# An antibody Fv against a Pseudonocardiaceae carrier domain-containing protein

An arginine stands on a helix of this Pseudonocardiaceae carrier domain-containing protein, a positive charge at a site rich in acidic side chains.

Target sequence: MSAQPFHLEDLMDILEDKAGLPAADRTTDASLTLEAAGLDSLAFLAVQAALETRYGFELPDEGLQHAPFADLVAAVNERLDQVNVA

Starting Fv: VH: QVQLQQWGAGLLKPSETLSLTCGVYGESLSKSIWSWVRQPPGKRLEWIGEIFRAGYTNYHPSLKSRVTISLDMSKNQFSLNLTSVTAADTAVYFCARIGSSNSNGIDPWGQGTLVTVSS VL: DIQMTQSPSFVSASVGDRVTITCRASQGIEKFLAWYQQKPGKAPKLVIYAADNLQSGVPSRFSGSGSGTEFTLTISSLQPEDFATYYCQHFSSPSSFGQGTKLEIK

Predicted structure:
Amino acid sequence: MSAQPFHLEDLMDILEDKAGLPAADRTTDASLTLEAAGLDSLAFLAVQAALETRYGFELPDEGLQHAPFADLVAAVNERLDQVNVA
Amino acid sequence: QVQLQQWGAGLLKPSETLSLTCGVYGESLSKSIWSWVRQPPGKRLEWIGEIFRAGYTNYHPSLKSRVTISLDMSKNQFSLNLTSVTAADTAVYFCARIGSSNSNGIDPWGQGTLVTVSS
Amino acid sequence: DIQMTQSPSFVSASVGDRVTITCRASQGIEKFLAWYQQKPGKAPKLVIYAADNLQSGVPSRFSGSGSGTEFTLTISSLQPEDFATYYCQHFSSPSSFGQGTKLEIK
Repeated sequence: MSAQPFHLEDLMDILEDKAGLPAADRTTDASLTLEAAGLDSLAFLAVQAALETRYGFELPDEGLQHAPFADLVAAVNERLDQVNVA
Repeated sequence: QVQLQQWGAGLLKPSETLSLTCGVYGESLSKSIWSWVRQPPGKRLEWIGEIFRAGYTNYHPSLKSRVTISLDMSKNQFSLNLTSVTAADTAVYFCARIGSSNSNGIDPWGQGTLVTVSS
Repeated sequence: DIQMTQSPSFVSASVGDRVTITCRASQGIEKFLAWYQQKPGKAPKLVIYAADNLQSGVPSRFSGSGSGTEFTLTISSLQPEDFATYYCQHFSSPSSFGQGTKLEIK
């Protein structure tokens, strides 16, 4: 059971739907980067646009653009998880 | 409940570096995203940027070349540095916590620090 | 960048009045909008998040509505402590605030 609302599969959906990731290149390996998956800064912008539409925020840009997918997923969930139990 | 208290020098000369610190009480820095917002006298609030717990930052493009937000986990504090200040940087500066992702509301805020850049 | 425009810029009203303040976004922002109350010399306080959710500890006379590009903040029966400046905020990058609506006692 996961409490996290955003998963690597959601990132793969965005990359496939919006950034041109081939379906055959979808991965469960969260250690990969956009560059390792054959994508570039336009793919990161597509992720940002999708997140803005879905959740109303964008991730930090330069550092995360080159980070492992694990960090991207974690940053999305960090922002989504800010309404802590009170 | 989470409380924020901020401190730093309030009077600067042009070209100096603005440096403010925000102490976080009642919550670990690792639990939230932290932000700085400023308000020039008589003007609207202006978002400066935010920092995630892994150290990733997002800054307003007009300030990006001069601004640094940093975490100090050992002191449970975060900071703002703004280099090469001018009179246009005169404002009340607030530290703040980013709330729910879907709302993205900011709560709580620090007490504010008036920073004046003399001519 | 998304621009936020508030109207009116200024409201003069009496205790007990119903007051409505409007915020318009230059592009659709769905419900990703917050409202803040700010008194002179103080930090802003979150009043409404996600367009229509009342923040904990805020009186129920405050309500929010809207989606897309048009949003309202309503105070159903104005109290003396409600006289302040109100700001809306969106959270797309770069985040920005409306210019504010100052609510004064008549």

All structures and binding effects here come from computational prediction, not from laboratory measurement. Numbering is sequential along each chain, and antibody residues are marked heavy or light.

That arginine, target Arg79, starts in a salt bridge with heavy Glu50. Nearby, heavy Phe52 and Tyr56 lie against target Pro60, while light Phe32 covers target Arg54, Tyr55 and Gly56.

## The light loops and the base of CDR-H3

The verdict on light proline 94 to arginine, in CDR-L3, is improved predicted binding. Proline has no lasting contact with the target, whereas arginine forms a salt bridge with target Glu58. The charge pair probably outweighs the hydrogen bond lost between light Ser92 and target Glu52. This variant becomes the working design.

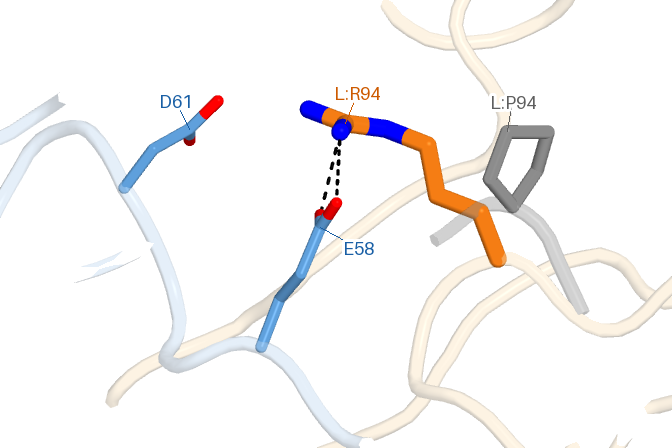
Light proline 94 to arginine near target Glu58 and Asp61, with the old side chain gray, the new one orange and target residues blue. In every panel, a dashed line is a polar contact in that particular model; only those that persist from model to model count as bonds in the text.

Heavy glycine 105 to asparagine, when placed in the working design, leaves computed binding about where it was. Neither residue engages the target from this CDR-H3 position, and glycine stays.

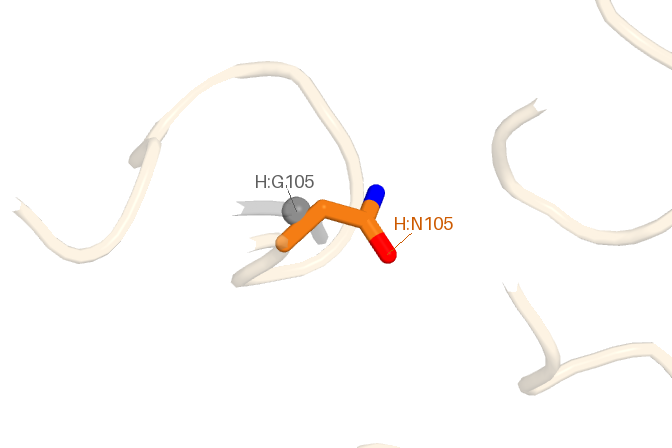
Heavy glycine 105 to asparagine, with no target residue close enough to draw.

With heavy lysine 31 to serine, light isoleucine 29 to threonine and light serine 93 to glycine, the modelled hold on the target is stronger. Heavy position 31 in CDR-H1 still makes no steady contact, and light Thr29 in CDR-L1 now grazes target Gly56. Light Gly93 gives up serine's hydrogen bond to the target Glu58 backbone and only brushes Glu58 and Arg79.

The pose shifts, bringing light Phe32 against target Phe57 and Val83, while heavy Tyr56 leaves target Pro60 and heavy Lys64 leaves target Asp61 and Glu62. The new hydrophobic packing may explain the gain, but no single substitution can be credited. All three are carried forward.

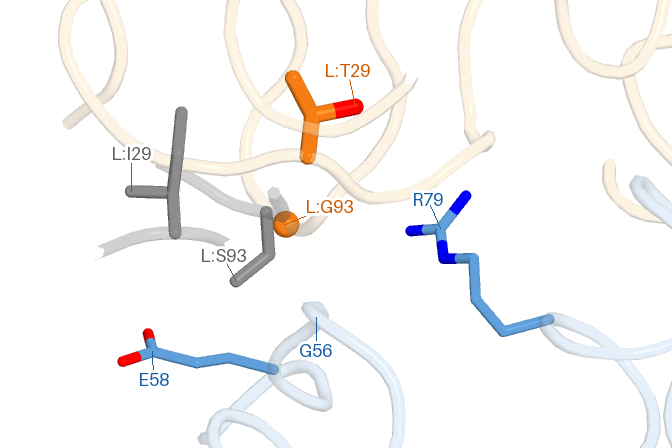
Light serine 93 to glycine and isoleucine 29 to threonine, with target Gly56, Glu58 and Arg79.

## Around target Asp81 and Gln82

For light phenylalanine 91 to leucine, the predicted verdict is reduced binding. This CDR-L3 phenylalanine rests against target Gln82 and hydrogen-bonds through its backbone to target Arg79. Leucine keeps neither contact, suggesting that the ring also helps position the backbone. Phenylalanine stays.

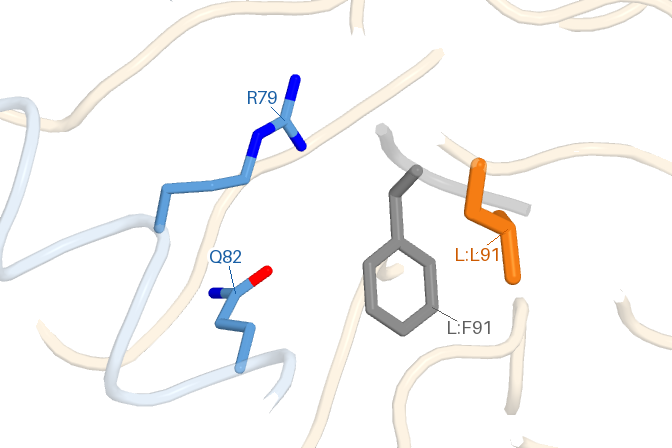
Light phenylalanine 91 to leucine, with target Arg79 and Gln82.

Heavy serine 100 to lysine, in CDR-H3, shifts modelled binding unfavorably and is not kept. Serine just reaches target Asp81. Lysine skims Asp81 and Gln82 without forming the salt bridge its charge might suggest. These faint contacts do not explain the loss.

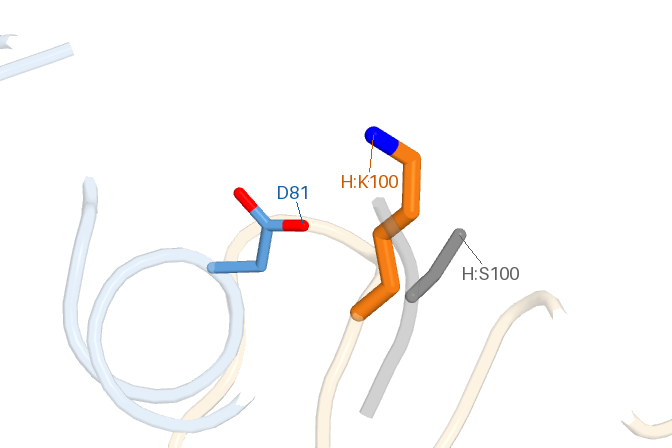
Heavy serine 100 to lysine, beside target Asp81.

## The CDR-H2 and CDR-H3 contacts

In the heavy tyrosine 56 to threonine variant, the predicted hold is far weaker. The CDR-H2 tyrosine lies across target Gly63, Leu64, Ala67 and Asp71 and hydrogen-bonds to Asp71. Threonine is probably too short to span this patch, though the variant cannot be placed reliably enough to read its contacts. Tyrosine stays.

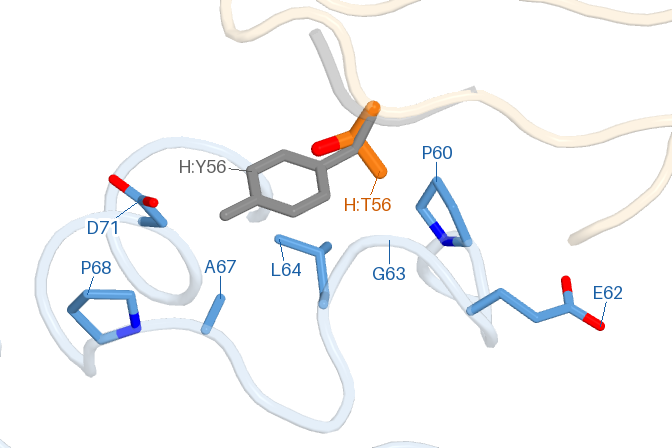
Heavy tyrosine 56 to threonine, with target residues including Gly63, Leu64, Ala67 and Asp71.

The computed verdict on heavy serine 100 to asparagine is essentially unchanged binding. Asparagine meets target Asp81 more fully than serine does, to no evident benefit, so serine remains.

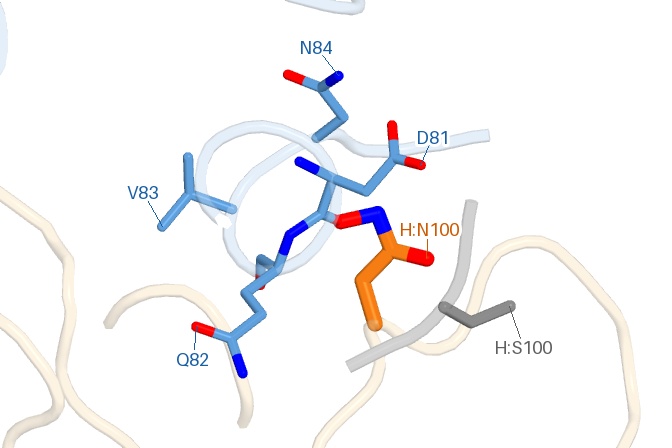
Heavy serine 100 to asparagine near target Asp81 and Gln82, with the old binder overlaid on the new pose.

## The light-chain aromatics

Heavy glycine 99 to leucine, light phenylalanine 32 to leucine and light phenylalanine 91 to leucine together shift predicted binding unfavorably. Heavy position 99 loses its faint touch on target Gln82. The light-chain contacts with target Phe57, Arg79, Gln82 and Val83 at the two substituted positions give way to leucines that reach only target Gly56.

The pose moves, restoring the earlier contacts of heavy Tyr56 and Lys64. It also breaks heavy Arg53's salt bridge to target Glu78 and light Ser92's hydrogen bond to the target Gly56 backbone. Light Leu91 is unfavorable alone and may contribute here. None of the three is kept.

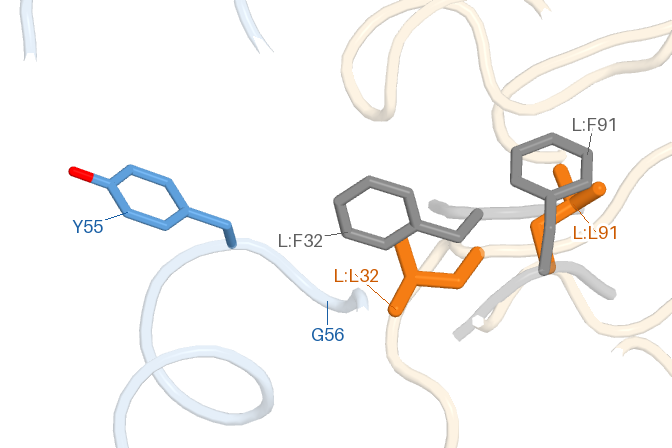
Light phenylalanines 32 and 91 to leucine near target Tyr55 and Gly56, with the old binder overlaid on the new pose.

With heavy serine 32 to aspartate, light phenylalanine 32 to valine and light phenylalanine 91 to tyrosine, the expected hold is far weaker. No trustworthy pose emerges. Aspartate might repel target Glu78, which the CDR-H1 serine grazes. Valine removes a ring from target Phe57, Arg79 and Val83, and tyrosine adds a hydroxyl that may fit poorly near target Gln82. The effects cannot be separated, and the set is dropped.

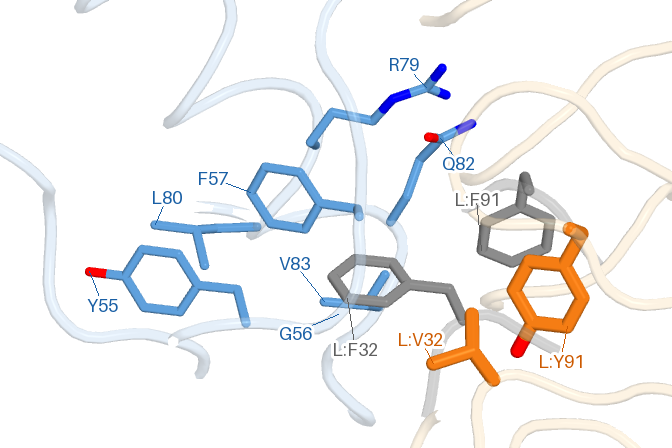
Light phenylalanine 32 to valine and phenylalanine 91 to tyrosine, with target Phe57, Arg79, Gln82 and Val83.

## The base of CDR-H3 and the CDR-L1 edge

The verdict on heavy isoleucine 106 to glycine is greatly improved predicted binding. Neither residue has a steady target contact, so the effect appears indirect: removing a branched side chain may let CDR-H3 and the adjoining light chain settle differently. Light Tyr49 gains contact with target Val85, and light Phe91 with target Val83. Light Ser92 trades its hydrogen bond to target Gly56 for one between its own backbone and that of target Glu58. The glycine joins the working design.

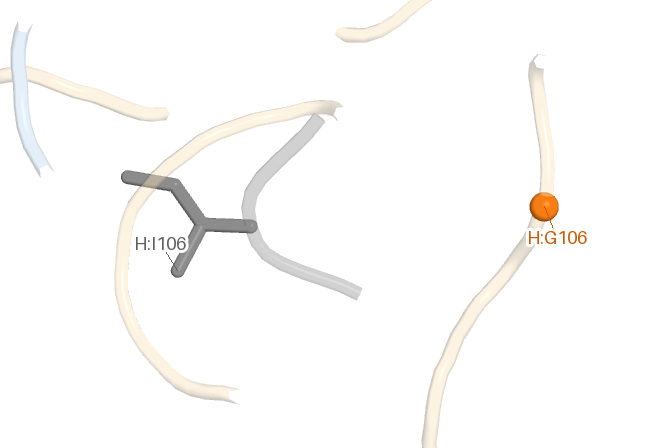
Heavy isoleucine 106 to glycine, with the old binder overlaid on the new pose and no target residue close enough to draw.

Light lysine 31 to asparagine leaves modelled binding about where it was. Both residues lean on target Val83, which heavy Ser100 now also meets. The positive charge seems dispensable, but lysine stays.

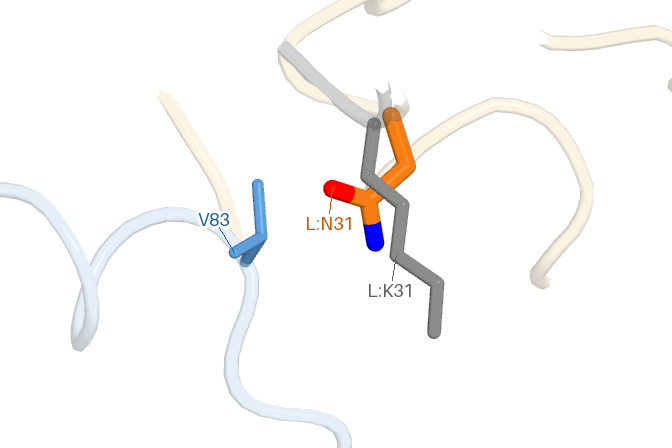
Light lysine 31 to asparagine, beside target Val83.

## Across the target's loop from Gly56 to Gly63

In the variant combining heavy tyrosine 56 to arginine, heavy asparagine 102 to isoleucine and light phenylalanine 91 to leucine, the computed hold is far weaker. Its placement is too uncertain to assign contacts. Heavy Asn102 has no steady contact to lose, but the tyrosine covers the target Leu64 patch and the phenylalanine covers target Gln82 and Val83. Losing both rings is a plausible cause, and the variant is set aside.

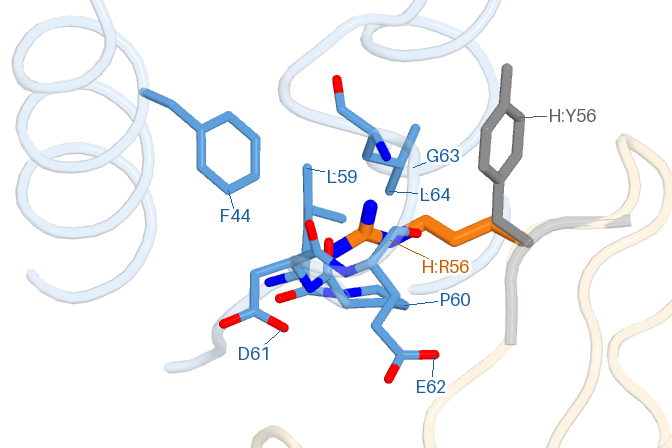
Heavy tyrosine 56 to arginine, overlaid on the earlier pose near target Pro60, Gly63 and Leu64.

For light serine 92 to tryptophan, the predicted verdict is sharply reduced binding. Serine sits against target Phe57 and pairs backbones with target Glu58, whereas tryptophan contacts target Glu52 and Gly56. Heavy Phe52 gains target Arg79, but light Glu30, Lys31 and Phe32 lose target Gly56, Val83 and Phe57, respectively. The bulky indole seems to disturb the seating of CDR-L1, and serine stays.

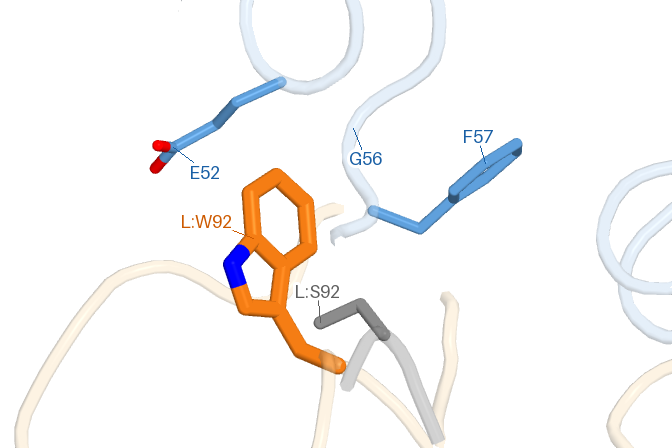
Light serine 92 to tryptophan, with target Glu52, Gly56 and Phe57.

## Around target Glu58, Gln82 and Val83

Heavy serine 100 to aspartate, placed in the working design, leaves expected binding roughly level. Serine by now hydrogen-bonds to the backbones of target Asp81 and Gln82, while aspartate only brushes Gln82. The contacts do not explain why losing those bonds costs so little. Serine is retained.

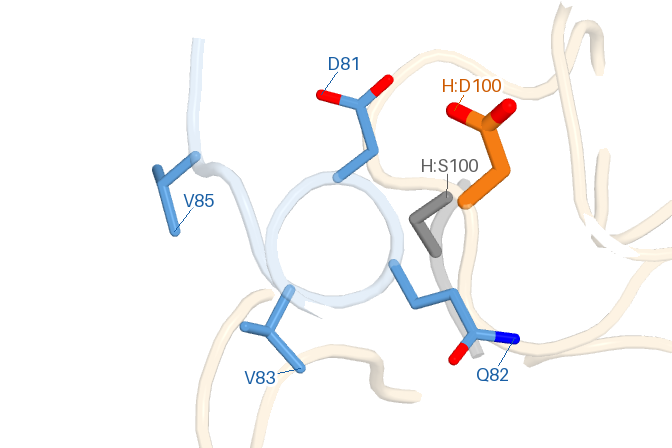
Heavy serine 100 to aspartate, with target Asp81, Gln82, Val83 and Val85.

In the light glycine 93 to asparagine variant, the modelled hold is about the same. Glycine only grazes target Glu58 and Arg79. Asparagine rests against Glu58, hydrogen-bonds to it, and bonds to Arg79 through its backbone. The new bonds may merely repay the cost of shedding water, and glycine stays.

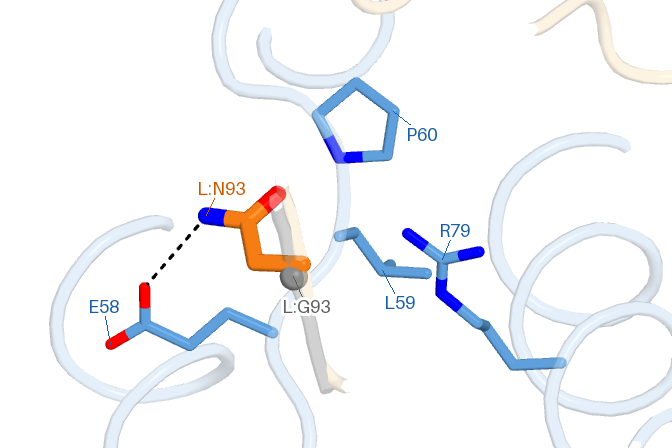
Light glycine 93 to asparagine, with target Glu58, Leu59, Pro60 and Arg79.

The verdict on light phenylalanine 32 to tyrosine, light alanine 50 to leucine and light serine 92 to tryptophan is reduced predicted binding. Light Tyr32 keeps target Val83 but loses Gly56, Phe57 and Arg79. Light Leu50, in CDR-L2, touches Val83 as alanine does. Light Trp92 gives up the backbone bond to target Glu58, bonds to the target Tyr55 backbone and spreads over Gly56, Phe57, Arg79, Leu80 and Val83.

Heavy Ser101 gains a backbone bond with target Gln82, but heavy Ile33 loses that residue, and light Glu30 and Lys31 lose target Gly56 and Val83. Tryptophan appears largely to take over surface its neighbors already cover, though its share of the outcome is not isolated. The set is not kept.

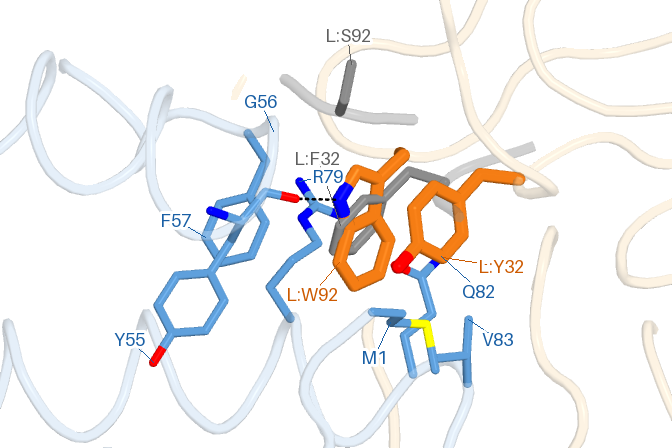
Light serine 92 to tryptophan and phenylalanine 32 to tyrosine, with target Tyr55, Gly56, Phe57, Arg79 and Val83.

## The whole interface

The best design carries heavy Ser31 and Gly106 with light Thr29, Gly93 and Arg94. It is predicted to bind far better than the start, and its interface is modelled with confidence.

Final Fv: VH: QVQLQQWGAGLLKPSETLSLTCGVYGESLSSSIWSWVRQPPGKRLEWIGEIFRAGYTNYHPSLKSRVTISLDMSKNQFSLNLTSVTAADTAVYFCARIGSSNSNGGDPWGQGTLVTVSS VL: DIQMTQSPSFVSASVGDRVTITCRASQGTEKFLAWYQQKPGKAPKLVIYAADNLQSGVPSRFSGSGSGTEFTLTISSLQPEDFATYYCQHFSGRSSFGQGTKLEIK

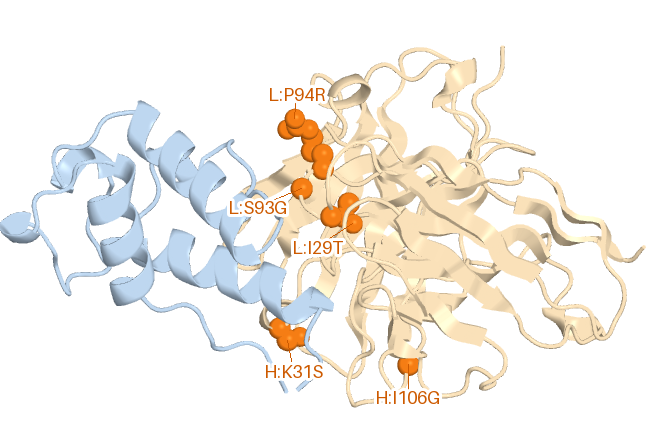
The final complex, with the target pale blue, the binder pale orange and side chains that differ from the start as orange spheres.

The predictions favor aromatic rings on two patches. Heavy Phe52 covers target Pro60, Ala75 and Glu78, next to heavy Tyr56 on target Leu64 and Asp71. Light Phe32 and Phe91 between them cover target Phe57, Arg79, Gln82 and Val83. Complementary charges accompany the rings: heavy Glu50, Arg53 and Lys64 pair with target Arg79, Glu78 and Glu62. Arginine is also favored over proline at light 94, although its salt bridge is not among the final contacts.

The predictions also favor small residues at light 92, where serine pairs with the target backbone, and at heavy 106, where glycine seems to help from outside the interface. Heavy 100 tolerates serine, asparagine or aspartate, and light 31 and 93 tolerate asparagine. The modelled results argue against lysine at heavy 100, tryptophan at light 92, and giving up the rings at heavy 56 or light 91.